# Fitting a minibinder to ribosomal protein uS7

How does a small protein grip a surface that is partly oily and partly charged? Our site, on the small ribosomal subunit protein uS7 from Phytoplasma, mixes helices, strands and an aromatic-rich tail. A binder must cover its nonpolar patches while accommodating the lysines, arginines and glutamate beside them.

The target sequence: MSRKKSFKKRTLLLDPIYNSVLVTRVINKLMKDGKKDIACSIVYNCLSQVKMLTKKEPIEVLNEAFNHIMPLVELRTRTIGSQKYQVPLEVSVERRYSLGLKWLIMGARKRNEKSMQEKLAQEIISAASGTGLAVKKREEIHRMSEANRSFAHYRW

Our starting binder, 84 residues long: GMSYAELDALADRIEALYKKAKAKGDKMTPAIIMMMTLNGNPNIKQSEADRLIKRLREVLGGIMDPDDLEELLDSIALFAEPDD

This is the structural model for those sequences.
Amino acid sequence: MSRKKSFKKRTLLLDPIYNSVLVTRVINKLMKDGKKDIACSIVYNCLSQVKMLTKKEPIEVLNEAFNHIMPLVELRTRTIGSQKYQVPLEVSVERRYSLGLKWLIMGARKRNEKSMQEKLAQEIISAASGTGLAVKKREEIHRMSEANRSFAHYRW
Amino acid sequence: GMSYAELDALADRIEALYKKAKAKGDKMTPAIIMMMTLNGNPNIKQSEADRLIKRLREVLGGIMDPDDLEELLDSIALFAEPDD
Repeated sequence: MSRKKSFKKRTLLLDPIYNSVLVTRVINKLMKDGKKDIACSIVYNCLSQVKMLTKKEPIEVLNEAFNHIMPLVELRTRTIGSQKYQVPLEVSVERRYSLGLKWLIMGARKRNEKSMQEKLAQEIISAASGTGLAVKKREEIHRMSEANRSFAHYRW
Repeated sequence: GMSYAELDALADRIEALYKKAKAKGDKMTPAIIMMMTLNGNPNIKQSEADRLIKRLREVLGGIMDPDDLEELLDSIALFAEPDD
């Protein structure tokens, strides 16, 4: 009997504490080697710290952080003859979330705080204010996209 | 990925193009140089980024505005992915 396979997808997509798909996605992106308990502990401790430091609901801060991180365009490599070019392309809504998750976690890991939950909390708070490493990456990609028209002059 | 010799060659190519642009009065911005960097290595790893940063500082340090150079090097560091 395959009743386990009919388990409700909605409950698998929502985290048990904040009832949020976005929180589940952060946990899954942070997870290494299937160690979900460790990733859950980091994320929930992170969100508790966000509430303590900002005195706002963590989900509101996280949503605001993603609004600043998610890109409108990305650069894709194309090969024309023997030369490679970076070409700006508009990003679909689902891919914006995927890139936002990637950059949030990557930015947090590059921080110097003592623990991963502290790193992630500070990156989320910074991003919600329009700063931080993840937002810097979004801004740099947009800046390169704007510079793309000038790139052809330099014969690469 | 790229070997250290290939990364050094990339830095030398960027220097040559930068000097040519400067001689023509064209501004070759950090964003343009980042696109050149990613053309050669779109998934640059941390060890590769560290090598390229060292070489670009050496070859551009005397000819590029220091603030622009630091912006460029910070961008390369920002794009670096963990080594395997």

Every structure and binding effect we discuss is a model prediction, and none is an experimental finding. Each round mutates the template, meaning the best binder so far, and the mutations are discarded unless I say we keep them.

## 1. Positions 26, 32 and 36

We begin with serine in place of Asp26, valine in place of Ile32 and isoleucine in place of Met36. Asp26 grazes the target's Tyr154, Ile32 rests on it, and Met36 spans target Phe151, Tyr154 and Trp156. For binding, the combination is predicted to be harmful.

Ser26 still grazes the tyrosine and Val32 adds target Phe151, but Ile36 keeps only Phe151. The binder's Leu10, Arg13 and Leu17 also stop packing against target Trp156. Perhaps methionine's reach helps seat that ring.

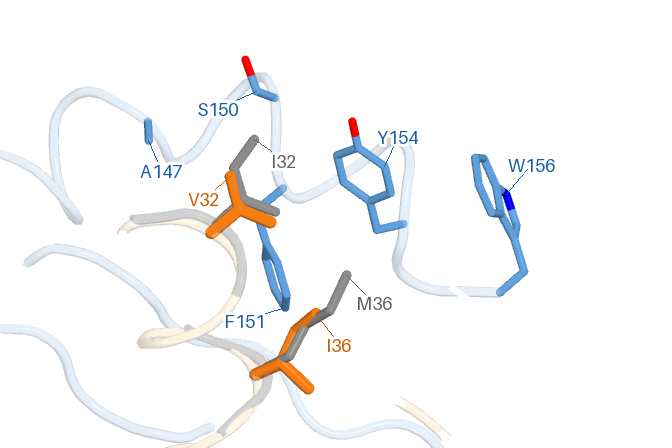
Valine in place of Ile32 and isoleucine in place of Met36 near Phe151, Tyr154 and Trp156, with old side chains gray, new ones orange and target residues blue. The close-ups each come from a single predicted structure, whose polar contacts are dashed; the discussion ignores those that don't recur across predictions.

## 2. Positions 32 and 79

Next come leucine in place of Ile32, which touches target Tyr154, and tyrosine in place of Phe79, which lies against target Lys137, Glu140, Ile141 and Met144. Predicted binding strength is far lower than the template's.

No reliable bound arrangement emerges. Burying tyrosine's hydroxyl could be costly, but leucine's different branching could matter too.

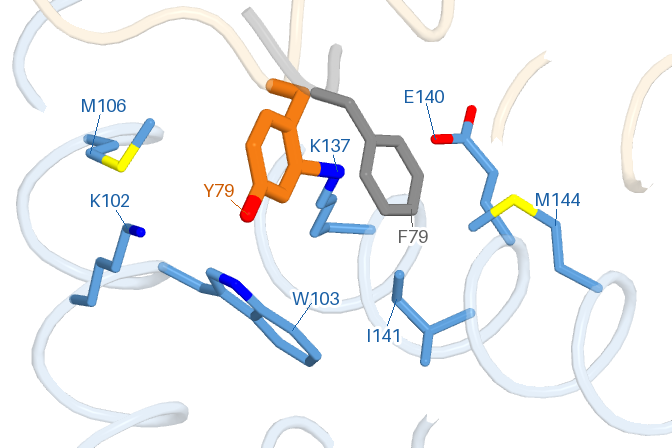
Tyrosine in place of Phe79, near target Lys137, Glu140, Ile141 and Met144.

## 3. Positions 32, 38 and 81

Now we put leucine in place of Ile32, methionine in place of Leu38 and aspartate in place of Glu81. The originals respectively touch target Tyr154, contact target Gln86 and Met144, and form a salt bridge with target Lys102. With these present, the binder's hold is expected to loosen sharply.

The model cannot place this variant with confidence. Leu32 recurs from round 2, making it a suspect, though never tested alone.

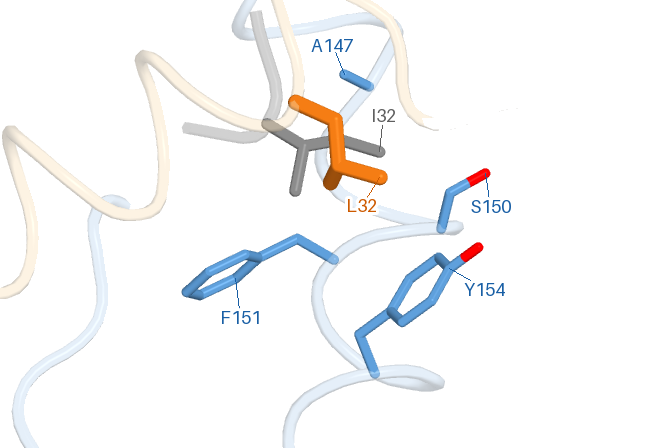
Leucine in place of Ile32, near target Phe151 and Tyr154.

## 4. Positions 21, 71 and 79

Take leucine in place of Ala21, isoleucine in place of Glu71 and tyrosine in place of Phe79. Ala21 touches target Tyr154, Glu71 pairs with target Arg143 near the like-charged Glu140, and Phe79 covers the patch around target Ile141. Interaction is predicted to be strongly disfavoured.

We get no trustworthy complex. Crowding at 21, a lost salt bridge and the added hydroxyl are all plausible causes.

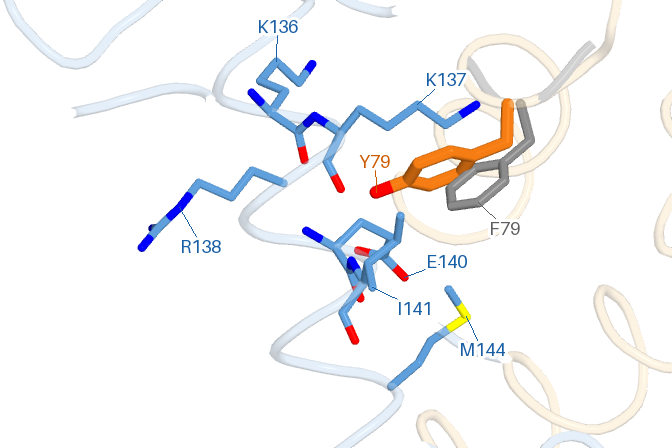
Tyrosine in place of Phe79, overlaid on the template's pose near target Lys137, Ile141 and Met144.

## 5. Positions 10, 17 and 21

In the binder's first helix, we try aspartate in place of Leu10, tyrosine in place of Leu17 and valine in place of Ala21. Both leucines meet target Trp156, and the alanine meets target Tyr154. Given these, the binder will likely bind far worse.

Its placement becomes uncertain. One charge and two larger side chains may spoil a snug nonpolar seat for the target's rings.

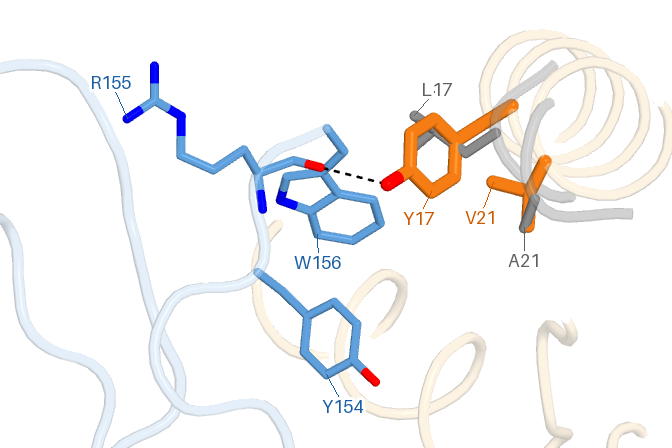
Tyrosine in place of Leu17 and valine in place of Ala21, near target Tyr154 and Trp156.

## 6. Positions 36, 75 and 81

Here we have glutamine in place of Met36, asparagine in place of Ser75 and aspartate in place of Glu81. Met36 touches the target's three aromatics, Ser75 hydrogen-bonds to target Glu140, and Glu81 pairs with target Lys102. The predicted effect on binding is severely harmful.

No convincing pose appears. A polar amide may suit the aromatic cluster poorly, although the other mutations could contribute.

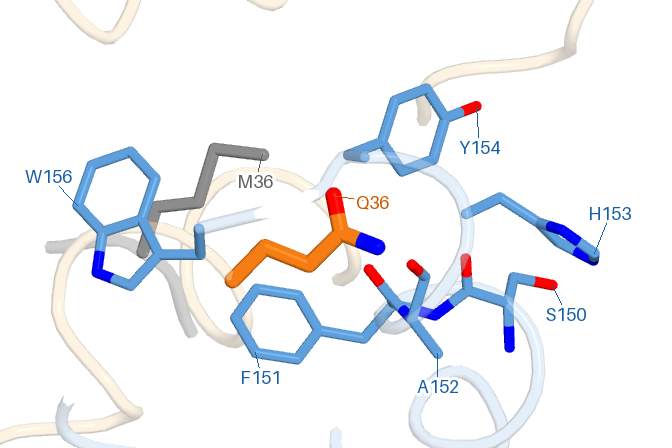
Glutamine in place of Met36, overlaid on the template's pose near target Phe151, Tyr154 and Trp156.

## 7. Positions 21, 27 and 77

Consider arginine in place of Ala21, arginine in place of Lys27 and leucine in place of Ala77. Ala21 touches target Tyr154, while the backbones of Lys27 and Ala77 hydrogen-bond to target Tyr154 and Lys110 respectively. Modelled binding strength falls far below the template's.

The binding geometry is unresolved. Backbone bonds need no particular side chain, so I lean toward crowding at 21.

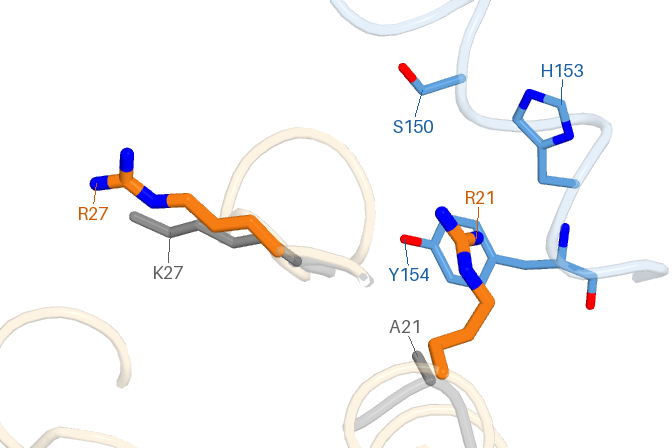
Arginine in place of both Lys27 and Ala21, overlaid on the template's pose near target His153 and Tyr154.

## 8. Positions 9, 32 and 71

We now try aspartate in place of Ala9, valine in place of Ile32 and arginine in place of Glu71. Ala9 has no lasting target contact, Ile32 touches target Tyr154, and Glu71 sits by target Glu140 and Arg143. With these present, the hold is predicted to tighten, and we keep all three.

Val32 touches both target Phe151 and Tyr154. Asp9 and Arg71 find no steady partner, and the binder's Asn39 loses target Trp156. Relieved repulsion from Glu140 may help, despite the lost salt bridge. Valine also appeared in round 1, so it guarantees nothing by itself.

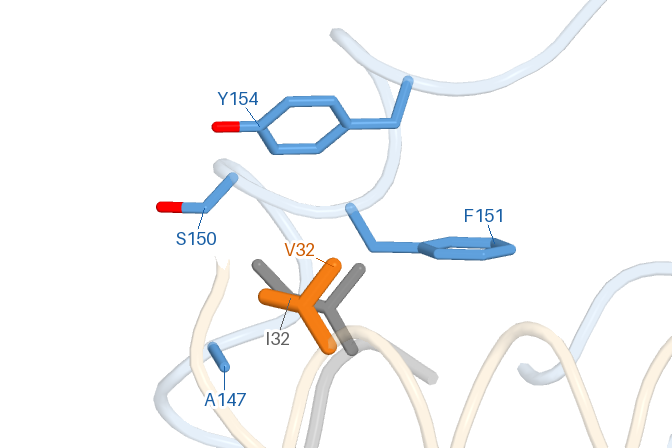
Valine in place of Ile32, near target Phe151 and Tyr154.

## 9. Positions 17 and 28

What about tryptophan in place of both Leu17 and Met28, which touch target Trp156 and Tyr154 respectively? Interaction is computed to be heavily disfavoured.

Trp17 shifts to Tyr154, and Trp28 makes no steady contact. The binder's Ala21 and Met36 lose that tyrosine, and its Asn39 loses target Tyr85. The bulky rings seem to displace existing packing.

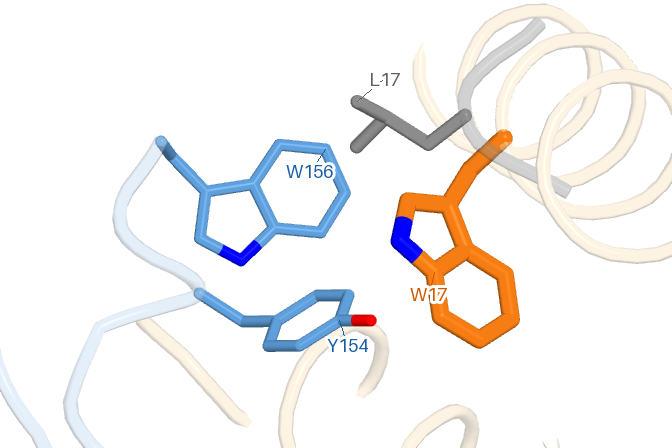
Tryptophan in place of Leu17, near target Tyr154 and Trp156.

## 10. Positions 32, 38 and 81

Next are isoleucine in place of Val32, valine in place of Leu38 and glutamine in place of Glu81. Val32 meets target Phe151 and Tyr154, Leu38 meets target Gln86 and Met144, and Glu81 now only brushes target Lys102. This variant will likely bind much worse.

The model settles on no dependable pose. Ile32 was accommodated in the starting design, so the shortened side chain at 38 may matter more.

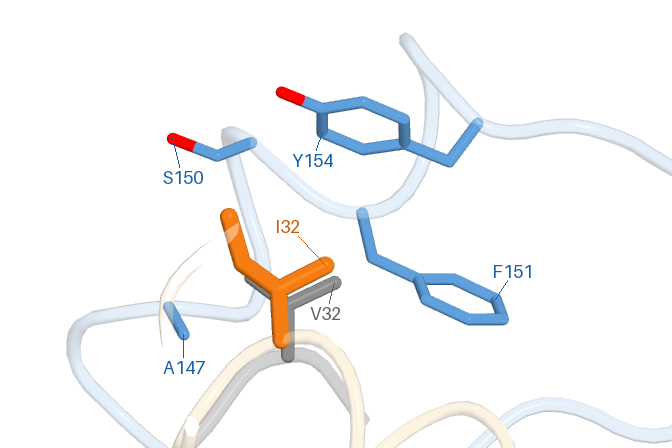
Isoleucine in place of Val32, near target Phe151 and Tyr154.

## 11. Positions 39, 78 and 79

We put aspartate in place of Asn39, phenylalanine in place of Leu78 and methionine in place of Phe79. Asn39 hydrogen-bonds to the target backbone at Lys84 and Gln86, Leu78 lies on target Leu133, Lys136 and Lys137, and Phe79 covers the target's Ile141 patch. Together they are predicted to be very harmful to binding.

No credible complex forms. Aspartate lacks asparagine's side-chain hydrogen-bond donor, one possible explanation among three mutations.

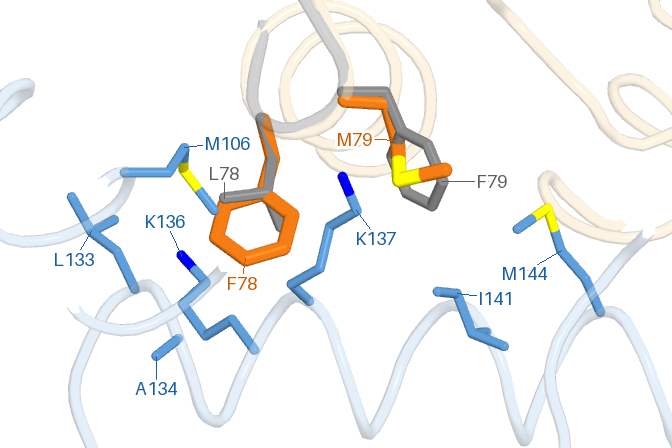
Phenylalanine in place of Leu78 and methionine in place of Phe79, overlaid on the template's pose near target Leu133, Lys137 and Ile141.

## 12. Positions 17 and 79

Now take asparagine in place of Leu17, which touches target Trp156, and methionine in place of Phe79, which touches target Lys137, Glu140, Ile141 and Met144. Predicted binding strength seems level with the template's, which we retain.

Asn17 only skims the tryptophan, and the binder's Leu78 loses target Leu133. Met79 keeps every partner except Glu140, so a flexible nonpolar chain can apparently serve here. That shifts suspicion for round 11 toward positions 39 and 78.

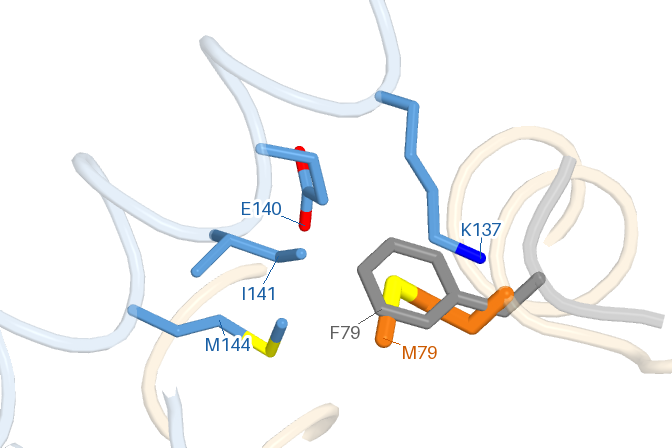
Methionine in place of Phe79, near target Lys137, Glu140, Ile141 and Met144.

## 13. Positions 26, 35 and 39

Here come methionine in place of Asp26, tryptophan in place of Met35 and phenylalanine in place of Asn39. Asp26 grazes target Tyr154, Met35 contacts target Met144, Asn148 and Phe151, and Asn39 bonds to the target's strand. The hold is expected to loosen drastically.

We cannot assign reliable contacts. Two large rings may overfill the interface, and phenylalanine cannot reproduce asparagine's side-chain hydrogen bonds.

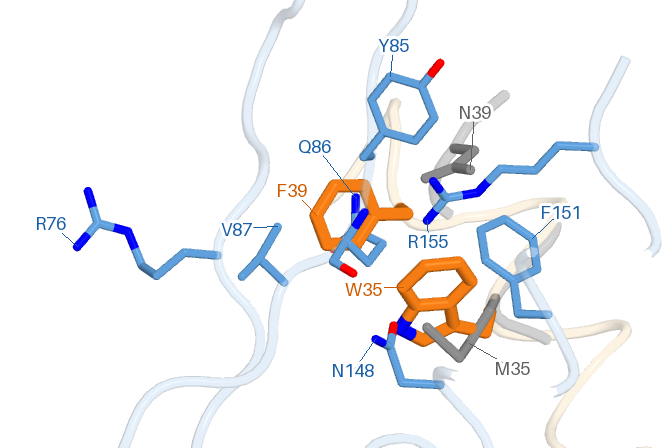
Tryptophan in place of Met35 and phenylalanine in place of Asn39, overlaid on the template's pose near target Gln86, Asn148 and Phe151.

## 14. Positions 42 and 78

We try glutamine in place of Pro42, which rests on target Thr77, and tryptophan in place of Leu78, which rests on target Leu133, Lys136 and Lys137. In the model, interaction is strongly disfavoured.

The pose is left in doubt. As in round 11, an aromatic ring may be too large at 78, though losing proline could also matter.

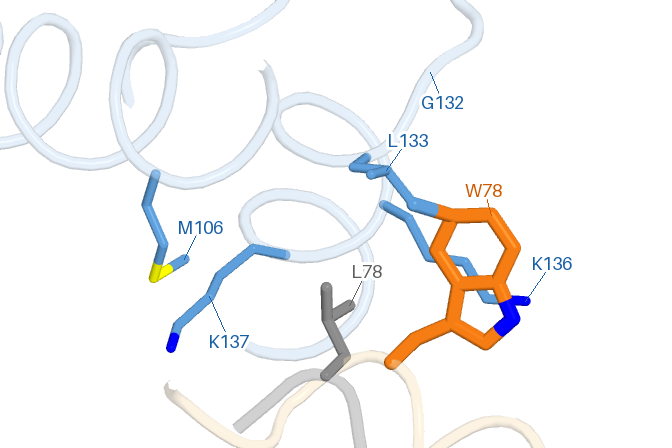
Tryptophan in place of Leu78, near target Met106, Leu133, Lys136 and Lys137.

## 15. Positions 20, 27 and 77

Consider phenylalanine in place of Lys20, glutamate in place of Lys27 and arginine in place of Ala77. Lys20 has no steady partner, Lys27 brushes target Tyr154, and Ala77's backbone bonds to target Lys110. So mutated, the binder will likely bind far worse.

Phe20 and Glu27 make no lasting contact. Arg77 keeps the backbone bond and the binder's Leu78 adds another, while its Met36 loses target Tyr154 and its Asn39 loses target Phe151. These modest shifts do not readily explain so large a drop.

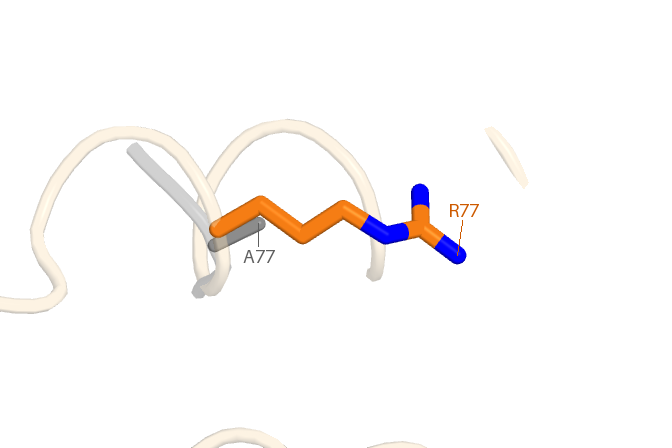
Arginine in place of Ala77, with no target residue close enough to be drawn.

## 16. Positions 35 and 38

Next we have leucine in place of Met35 and asparagine in place of Leu38. Both originals touch target Met144, with Met35 also reaching target Asn148 and Phe151, and Leu38 target Gln86. The pair is predicted to harm binding greatly.

No clear docking emerges. Less reach at 35 and more polarity at 38 could both leave Met144 poorly covered.

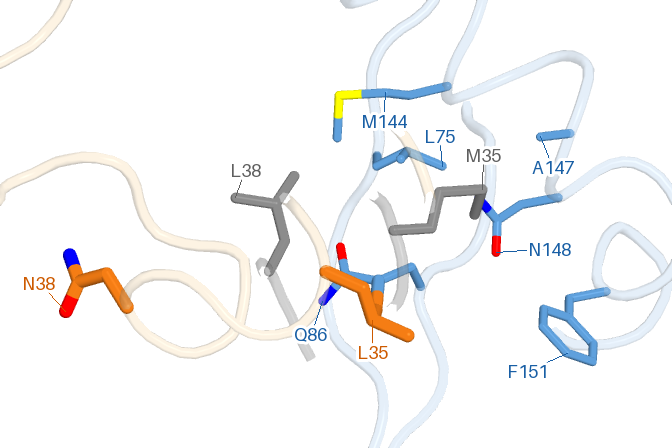
Leucine in place of Met35 and asparagine in place of Leu38, near target Gln86, Met144 and Phe151.

## 17. Positions 40 and 75

Take alanine in place of Gly40, which has no steady target contact, and threonine in place of Ser75, which hydrogen-bonds to target Glu140. Predicted binding strength is higher than the template's, and we keep both.

Thr75 packs against Glu140 without the hydrogen bond, Ala40 stays out of contact, and the binder's Arg13 gains a bond to the backbone of target Trp156. Alanine may steady the second helix, or threonine's methyl may improve the fit; we cannot separate them.

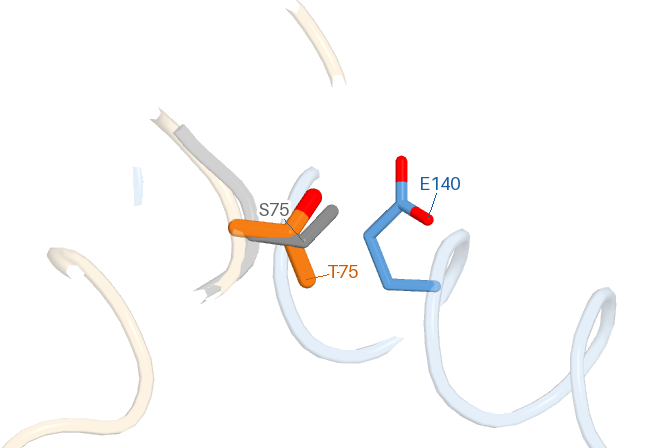
Threonine in place of Ser75, beside target Glu140.

## 18. Positions 21 and 79

Now come leucine in place of Ala21, which touches target Tyr154, and methionine in place of Phe79, on the target's Ile141 patch. With both present, the hold is predicted to loosen severely.

The model offers no firm placement. Met79 was tolerated in round 12, on the previous template, so Leu21 is the likelier cause. Every enlargement at 21 has accompanied a steep decline, suggesting little room beside the tyrosine.

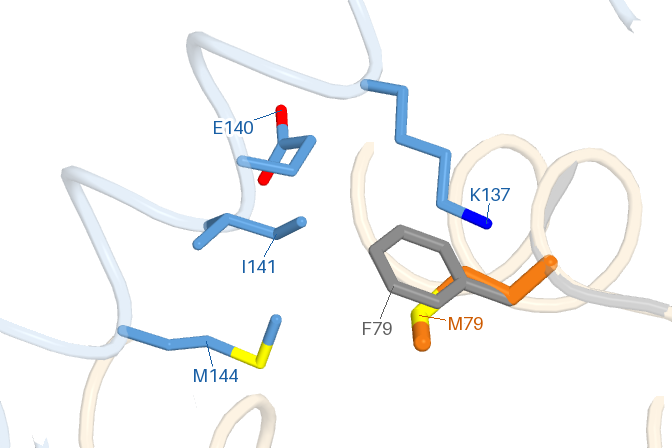
Methionine in place of Phe79, overlaid on the template's pose near target Lys137, Ile141 and Met144.

## 19. Positions 17, 38 and 42

We put isoleucine in place of Leu17, methionine in place of Leu38 and lysine in place of Pro42. These originals respectively touch target Trp156, touch target Met144 and graze target Thr77. Interaction is predicted to be essentially unaffected, so the template stays.

Ile17 adds target Tyr154, Met38 adds target Leu75 and Gln86, and Lys42 still grazes Thr77. Meanwhile the binder's Arg13 loses its bond to target Trp156, and its Leu78 loses target Met106. Gains and losses may cancel.

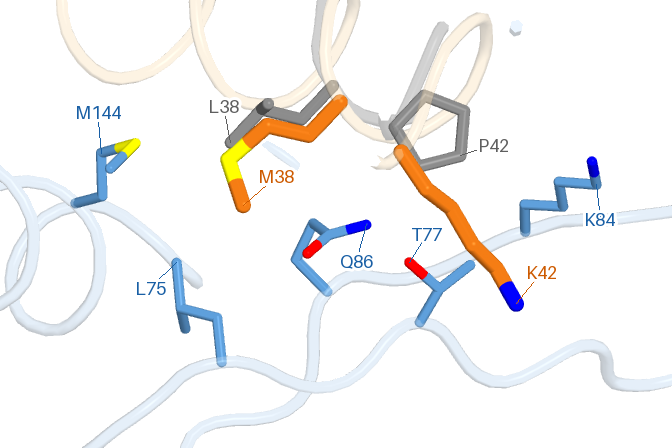
Methionine in place of Leu38 and lysine in place of Pro42, near target Leu75, Thr77, Gln86 and Met144.

## What the target asks of a binder

The best design comes from round 17 and carries Asp9, Val32, Ala40, Arg71 and Thr75. It is predicted to bind far better than the start, through a confidently modelled interface.

Its sequence: GMSYAELDDLADRIEALYKKAKAKGDKMTPAVIMMMTLNANPNIKQSEADRLIKRLREVLGGIMDPDDLERLLDTIALFAEPDD

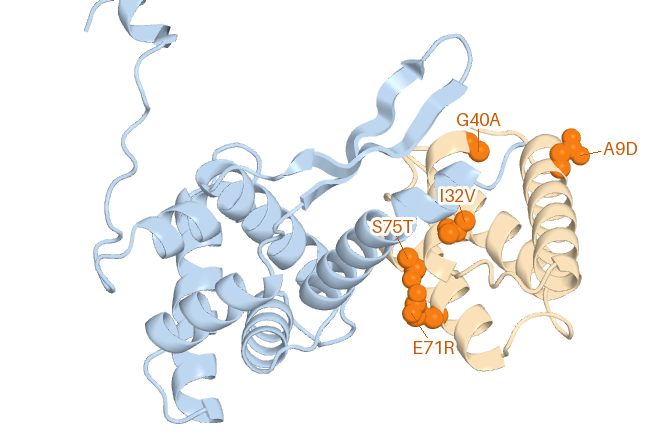
The final complex, with the target pale blue, the binder pale orange and side chains that differ from the start as orange spheres.

The predictions favour a close nonpolar seat for the target's Phe151, Tyr154 and Trp156, built from the binder's Leu10, Leu17, small Ala21, Met28, Val32 and flexible Met36. Position 17 tolerates asparagine or isoleucine in the combinations tried. Around target Met144, they favour the binder's Ala31, Met34 and Met35, with leucine or methionine at 38. Further along, the binder's Leu78 covers target Met106 and Leu133, and phenylalanine or methionine at 79 covers target Ile141.

Polar contacts complete the modelled fit. The binder's Asn39 bonds to target Lys84 and Gln86, its Arg13 to target Trp156, and its backbone at 77 and 80 to target Lys110. In the final model, its Arg71 pairs with target Glu140 despite nearby Arg143, and its Asp74 pairs with target Lys136.

The predictions argue against enlarging binder position 21, adding rings at 17, 28, 35 or 78, putting leucine at 32 or tyrosine at 79, and replacing Met36 or Asn39. Because mutations always came in groups, these cautions remain inferences.